# Reading nanobody substitutions against a ChrR-like cupin domain

The target is a ChrR-like cupin domain-containing protein: MAKLYRLVSFLTLVAPTAGAEHGGMSETLEGPETPGYTWSELATAPSRALFPGIRLRPLWVGDNGASAQVVEIDPGACWEGIDVHEPGPEEVYVVSGTFNDGARDYPAGTFIHAPAGSWHVPQSRTGCVLFVFYPEG

The starting binder is a nanobody: QVQLVESGGGLVQPGGRLRLSCAASGFTFSSFAVQWYRQSPGTERELVAAISRSGRVLDYGDSVKGRFTISRDNAKTTVYLEMNSLKPEDTATYYCSAQRNKLAYWGRGTQVTVSS

In silico complex, binder last:
Amino acid sequence: MAKLYRLVSFLTLVAPTAGAEHGGMSETLEGPETPGYTWSELATAPSRALFPGIRLRPLWVGDNGASAQVVEIDPGACWEGIDVHEPGPEEVYVVSGTFNDGARDYPAGTFIHAPAGSWHVPQSRTGCVLFVFYPEG
Amino acid sequence: QVQLVESGGGLVQPGGRLRLSCAASGFTFSSFAVQWYRQSPGTERELVAAISRSGRVLDYGDSVKGRFTISRDNAKTTVYLEMNSLKPEDTATYYCSAQRNKLAYWGRGTQVTVSS
């Protein structure tokens, strides 16, 4: 947009430096350092059995007790009892397969908000993988 | 140390009444929902009643609706199950479970036997 051919003696102080060519051969832009970032890879996250055919893999726990995890349900597996959402809501995303809450099926790509105090019976005929987030602990 | 201790079970005749208690210690009881489950030998465990952390009844099992009442006293860290009009089919070990999201604690159970 603006031309950069203005007077060399004055405008070189305001012209962009040669930083546009410092990045070597990569076509990606550099980002800031990410202090305070943490991350987990699902493949290396420890697995905890909840029930036969149902596992939980913790990913993250936040300062206020918020947490994120993956729940894996094998084909035909069903929660043994009810799953009550306390103290806060449960946010669920169906990563793969079909999730059934005891009342209806949710295919992959479905987001579910479960209000605080609600409950369901997690199960799956096909097997499924769920991302589960507790924003309020 | 976390504990849930059920009490109040026993032998009772058909049509009788019992009151079960589940006393909790070692955790913040008022942050947990509580459920009563029961199981007879050779059967799957079944939900009897569930109550929210604030004392709202969440559900009753179909076979006990109208006969059983769940309640809680957060000041005494205790949940109750009032069982009326008991039938031989109610014979089971009764367990309480305290649940906060995917975290659950279980008691050891108390036996209820309904028999002439």

The site combines target strand residues, including D83, V84, E90, W119 and Y134, with loop residues, including W79 to I82, E86 to P89, and G137. It offers acidic groups, hydrophobic side chains and exposed backbone.

Every structure here is a computed model, and every binding outcome is a prediction from such models. Numbering runs sequentially along each chain, without an antibody numbering scheme. Substitutions are always in the binder, and each design is compared with the template, the best design so far.

## Q99R

Problem: Q99 in CDR3 hydrogen-bonds to target D83 and the backbone of I82 and V84, and packs against D83 and V84. My budget covers only improvements in predicted binding. Does Q99R qualify?

Solution: It doesn't; predicted binding falls sharply, and no reliable complex emerges. Glutamine's amide both donates and accepts hydrogen bonds, a pattern the longer arginine probably cannot reproduce. The template stays.

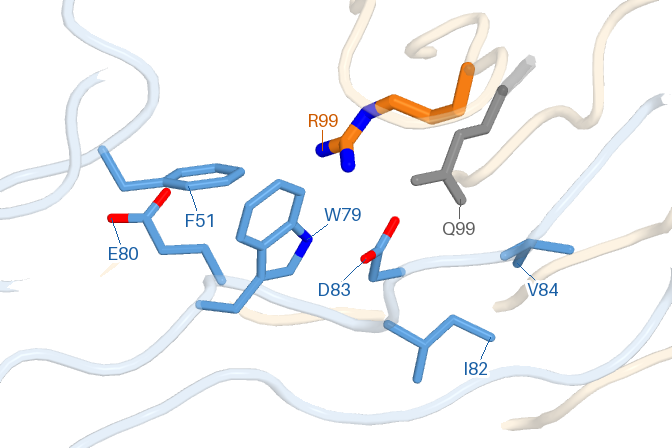
Q99R beside target I82, D83 and V84, with the old side chain gray, the new one orange and target residues blue. In every panel, a dashed line is a polar contact in that particular model; some don't hold up in repeat predictions, and the text doesn't count them.

## R53D

Problem: R53 in CDR2 packs against target E86 and P87, and holds E86 through a salt bridge and a backbone hydrogen bond. Which way, if any, would R53D move predicted binding?

Solution: Downward. The model cannot place this binder confidently, plausibly because aspartate brings negative charge next to target E86. R53 stays.

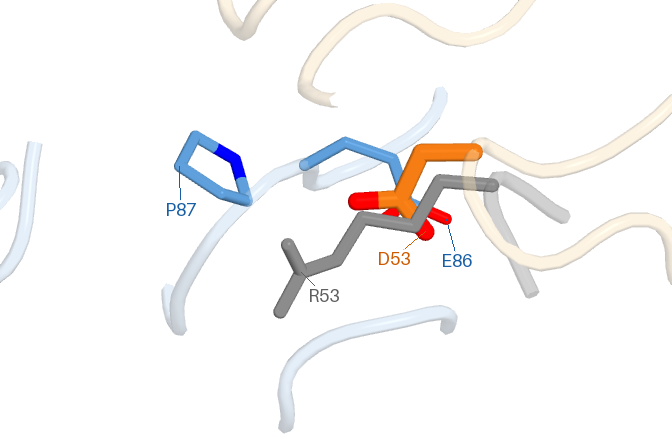
R53D with target E86 and P87.

## L58Y and D59S

Problem: In CDR2, L58 rests against target V84 and W119, and D59 against W119. Do L58Y and D59S make the modelled association less stable?

Solution: No, predicted stability is about the same. Y58 keeps target V84, reaches G117 and hydrogen-bonds to E86. However, neither new residue holds target W119, and binder Q99 lets go of D83. Gains and losses seem to cancel, and the template is unchanged.

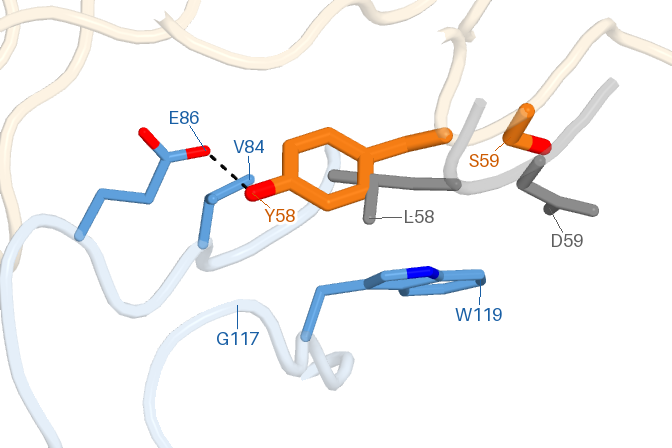
L58Y and D59S with target V84, E86, G117 and W119.

## R53H

Problem: R53 pairs with target E86 and leans on P87. If I can pay only for better predicted binding, does R53H qualify?

Solution: It doesn't; predicted binding is flat, so R53 stays. Histidine loses the salt bridge and target P87, and binder Q99 loses its hydrogen bond to D83. Yet H53 still packs on and hydrogen-bonds to target E86, suggesting that a full positive charge is not essential here.

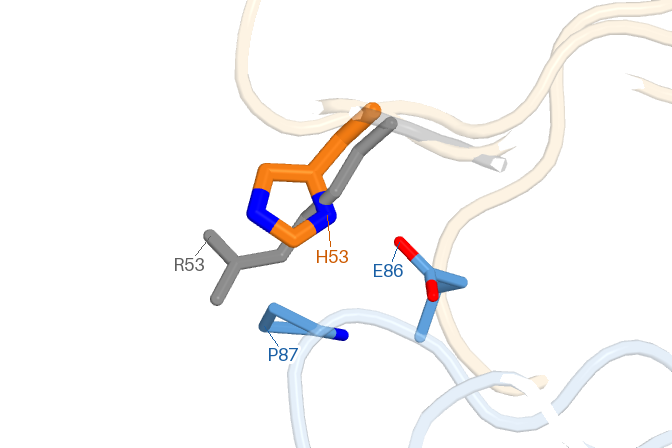
R53H with target E86 and P87.

## S52G

Problem: S52 in CDR2 only grazes target E86. In what direction, if any, would S52G move predicted binding?

Solution: Upward, and this design becomes the template. G52 also just grazes target E86, while binder Q99 loses its hydrogen bond to D83, so the contacts do not explain the gain. Glycine may let the loop settle more comfortably.

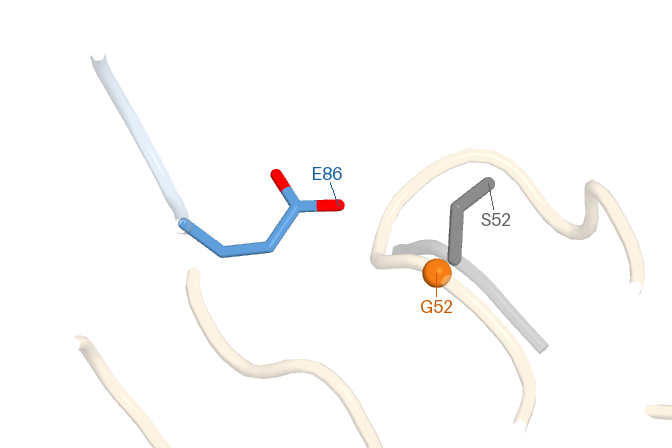
S52G with target E86.

## R53K and N101K

Problem: R53 contacts target E86 and P87. N101 in CDR3 hydrogen-bonds to the backbone of target E86 and G137 and packs against Y134. Do R53K and N101K destabilize the modelled association?

Solution: Yes, it is predicted to be far less stable, with no dependable binding arrangement. Lysine might suit an acidic site by charge, but its geometry differs from both residues it replaces. The blame cannot be divided, and neither substitution is kept.

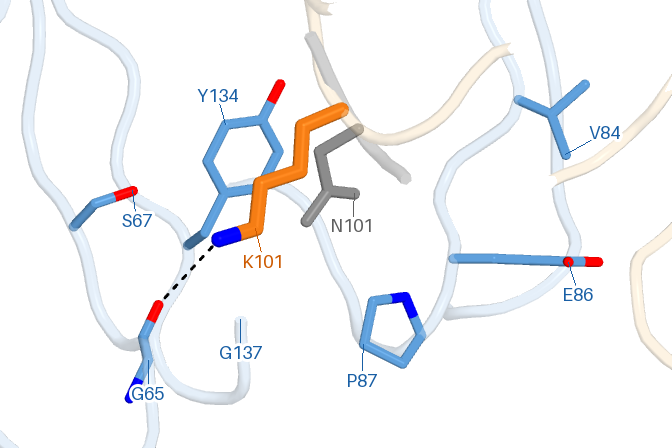
N101K with target E86, P87, Y134 and G137.

## R53S

Problem: R53 lies against target E86 and P87, with its backbone bonded to E86. Only predicted gains fit my budget. Does R53S qualify?

Solution: It doesn't; predicted binding goes down. Serine hydrogen-bonds to target E86 but packs against neither residue, and binder L58 slips off W119. Since histidine was tolerated, this position probably needs some bulk as well as hydrogen bonding. The template stands.

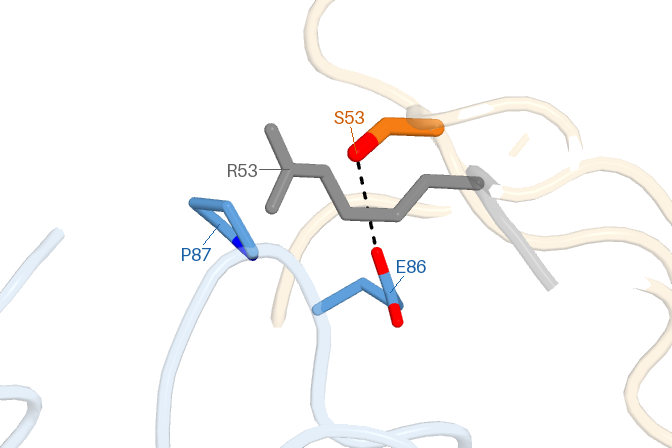
R53S with target E86 and P87.

## S31R, D59A and N101Y

Problem: S31 in CDR1 brushes target E86 and P87, D59 rests on W119, and N101 contacts E86, Y134 and G137. Where, if anywhere, would S31R, D59A and N101Y move predicted binding?

Solution: Strongly upward, and all three enter the template. Y101 keeps the backbone pairing with target E86, spreads across E86, P87, G88, Y134 and G137, and hydrogen-bonds to the backbone of G88 and G137. R31 still only brushes the target, and A59 keeps W119.

Elsewhere, binder L58 trades packing on target W119 for a backbone hydrogen bond, and Q99 regains its bond to D83 while losing that to I82. Tyrosine's broad footprint is a plausible contributor, but this design does not isolate it.

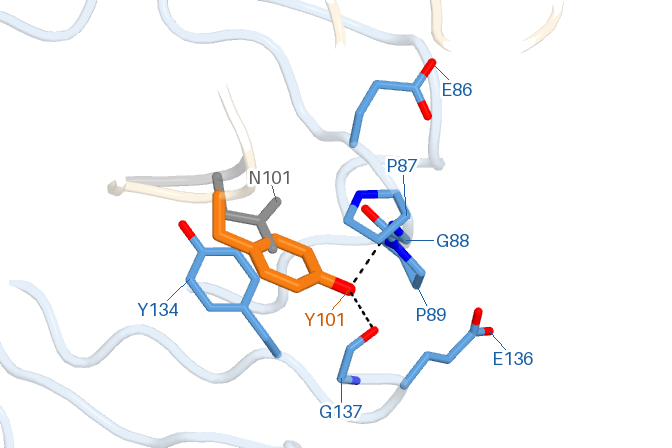
N101Y with target E86, P87, G88, Y134 and G137.

## R31S, R53S and Y101N

Problem: R31 skims target E86 and P87, R53 packs against both, and Y101 covers E86 to G88, Y134 and G137. Do R31S, R53S and Y101N make the modelled association less stable?

Solution: Yes, predicted stability drops greatly. S31 has no lasting contact, S53 keeps only a hydrogen bond to target E86, and N101 gives up P87 and G88. Smaller side chains uncover the same loop together, which likely explains the loss. None is kept.

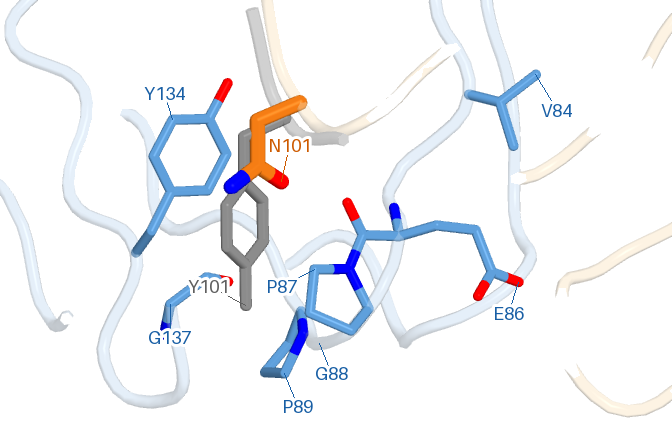
Y101N with target E86, P87, G88, Y134 and G137.

## S54R and A104L

Problem: Neither S54 in CDR2 nor A104 in CDR3 steadily touches the target. With funds only for predicted improvements, do S54R and A104L qualify?

Solution: They qualify; predicted binding goes up, and both join the template. L104 reaches target F51, and binder R45 recovers a salt bridge with E80, while R54 makes no persistent contact. Leucine against an aromatic ring is a reasonable explanation, though arginine's charge could also help near an acidic surface.

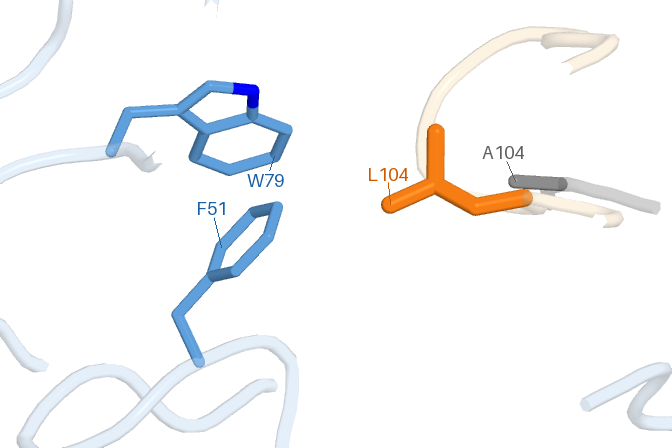
A104L with target F51 and W79.

## Y105S

Problem: Y105 in CDR3 has no consistent target contact. In what direction, if any, would Y105S move predicted binding?

Solution: Downward, so Y105 stays. Serine makes no steady contact either, and the salt bridge between binder R45 and target E80 disappears. Direct contacts offer no explanation; tyrosine may support the binder's own structure.

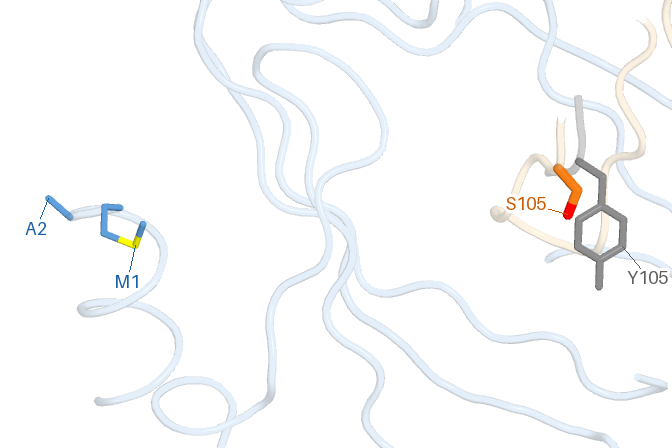
Y105S with target M1 and A2.

## Q35F

Problem: Q35 in CDR1 now only lightly touches target I82 and V84. Does Q35F make the modelled association less stable?

Solution: Yes, far less stable by prediction, and no convincing complex forms in the model. Although those target neighbours are hydrophobic, there may be no room for a rigid ring. Q35 stays.

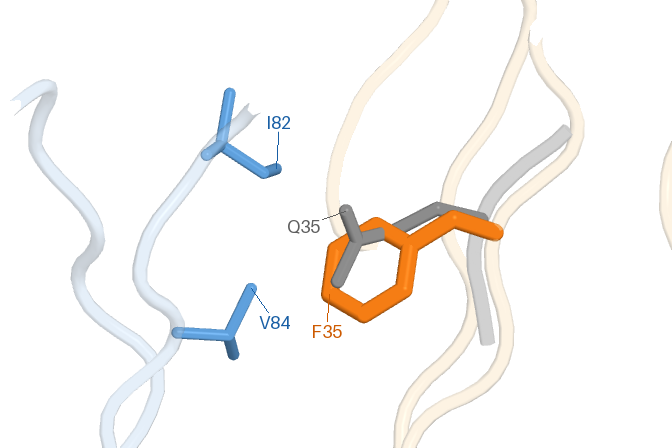
Q35F with target I82 and V84.

## R100K

Problem: R100 in CDR3 packs against target P87. I can afford only designs predicted to bind better. Does R100K qualify?

Solution: It doesn't; predicted binding falls steeply. K100 has no steady hold on the target. Binder F32 takes up P87, but R53 loses its salt bridge with target E86 and L58 its backbone bond to W119. Charge is unchanged, so arginine's flat guanidinium group probably matters. R100 stays.

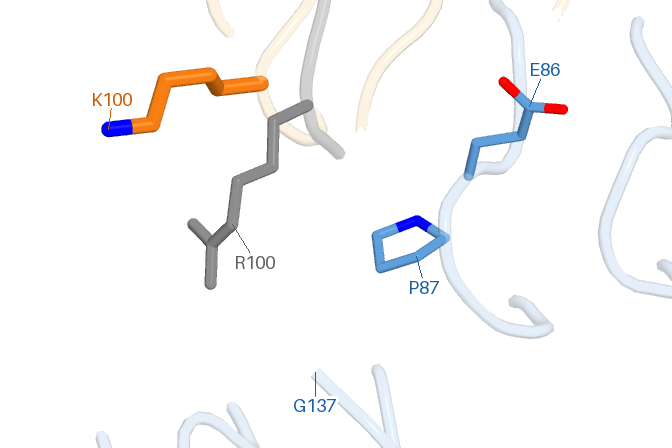
R100K with target E86, P87 and G137.

## R31A and L103P

Problem: In the current template, R31 packs on target P87 and hydrogen-bonds to the backbone of G137. L103 in CDR3 has no steady contact. Which way, if any, would R31A and L103P move predicted binding?

Solution: Far downward. Neither new residue engages the target, and the binder shifts. Binder Y37 loses its bond to target I82, Q99 its packing on V84, and K102 its packing on Y134. Alanine removes an anchor and proline may distort CDR3; either could be responsible. Both are discarded.

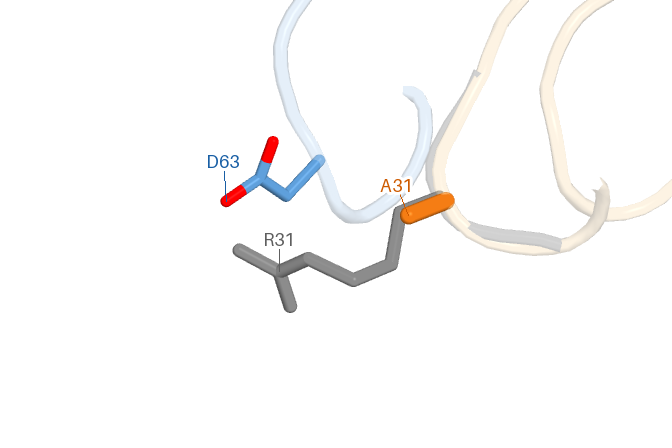
R31A with target D63, the earlier binder superimposed on the new pose.

## R31H, L58N and Y101R

Problem: R31 contacts target P87 and G137, L58 contacts V84 and W119, and Y101 spans E86 to G88, Y134 and G137. Do R31H, L58N and Y101R destabilize the modelled association?

Solution: Yes, predicted stability is much lower. H31 keeps only target P87, and N58 only W119. R101 bonds to the backbone of target G65 but abandons P87 and G88. New packing elsewhere, on target L50, W79 and I82, apparently cannot compensate. The template stays.

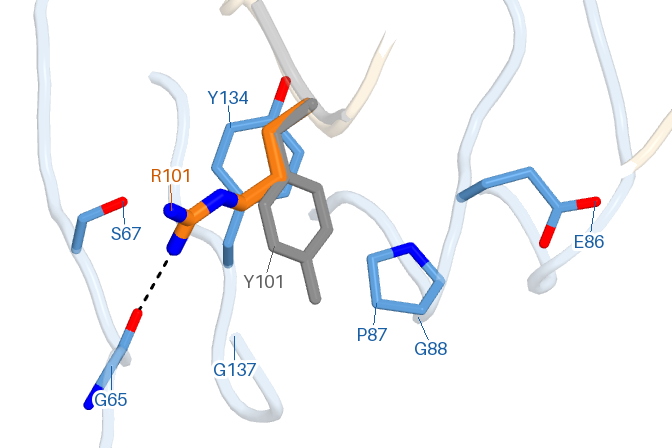
Y101R with target G65, E86, P87, G88, Y134 and G137.

## Y101W

Problem: Y101 lies across target E86, P87, G88, Y134 and G137, with hydrogen bonds to their backbone at E86, G88 and G137. My budget is for predicted gains alone. Does Y101W qualify?

Solution: It doesn't; predicted binding drops sharply. W101 keeps target Y134, G137 and the backbone pairing with E86, but reaches toward G65 and S67 instead of P87 and G88. Binder R31 also loses its bond to target G137. This lone substitution suggests that tyrosine's shape and hydroxyl matter beyond simply being aromatic. Y101 stays.

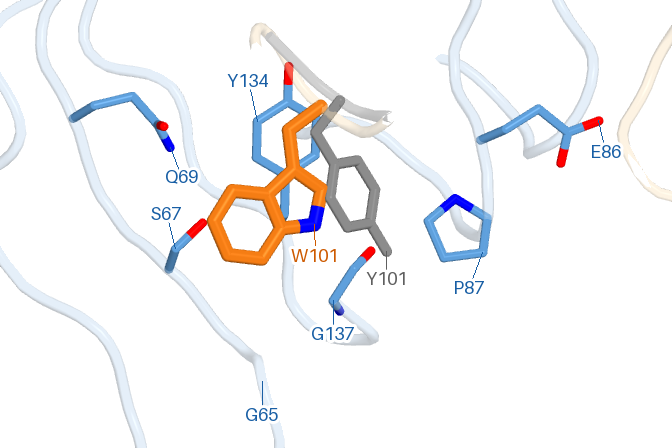
Y101W with target G65, S67, E86, P87, Y134 and G137.

## R31Y, A33Q and R53Y

Problem: R31 contacts target P87 and G137, A33 in CDR1 sits against V84 and E86, and R53 grips E86 and P87. In what direction, if any, would R31Y, A33Q and R53Y move predicted binding?

Solution: Steeply downward, with no trustworthy placement of the binder. Crowding around target E86 and the loss of two positive charges are both plausible causes, which this design cannot separate. The template stays.

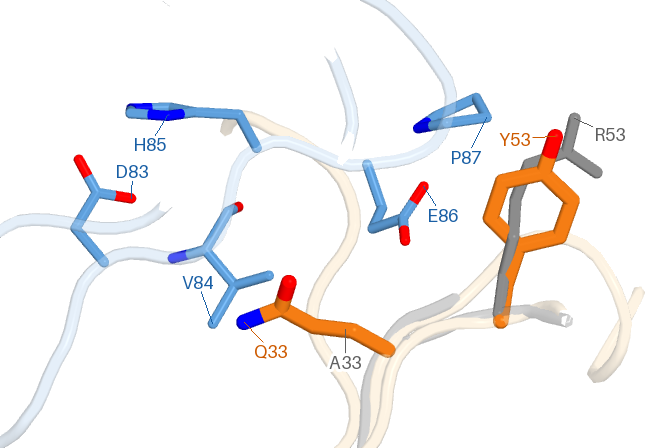
R53Y and A33Q with target V84, E86 and P87, the variant superimposed on the earlier design's pose.

## What this target wants

The best design carries S31R, S52G, S54R, D59A, N101Y and A104L. It has a confidently modelled interface and is predicted to bind far better than the starting nanobody.

Its sequence is: QVQLVESGGGLVQPGGRLRLSCAASGFTFSRFAVQWYRQSPGTERELVAAIGRRGRVLAYGDSVKGRFTISRDNAKTTVYLEMNSLKPEDTATYYCSAQRYKLLYWGRGTQVTVSS

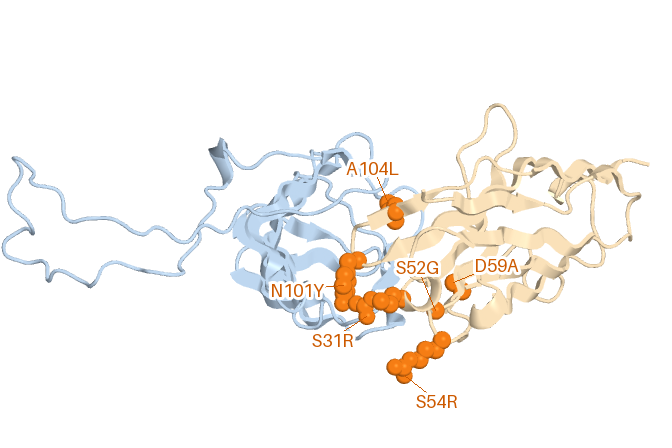
The final complex, with the target pale blue, the binder pale orange and side chains that differ from the start as orange spheres.

The predictions favor close coverage of the target's E86–G88 loop. Binder position 101 suits tyrosine, which links that loop to target Y134 and G137. Position 100 prefers arginine against target P87. Position 53 seems to need both packing and hydrogen bonding at target E86, supplied by arginine or, in an earlier template, histidine. Binder R31 adds contacts with target P87 and G137, and glycine is favored over serine at position 52.

Beside that loop, the models favor binder Q99 along target D83 and V84. Binder K102, never varied, forms salt bridges with target D83 and E90. Around the edges, binder L104 meets target F51, L58 and A59 meet W119, and framework Y37, R45 and L47 hold E80 to I82.

The predictions argue against aspartate or serine at binder position 53, phenylalanine at 35, arginine at 99, lysine at 100, tryptophan at 101 and serine at 105. Although the site is acidic, they favor side chains that fit its shape and backbone over positive charge or bulk alone.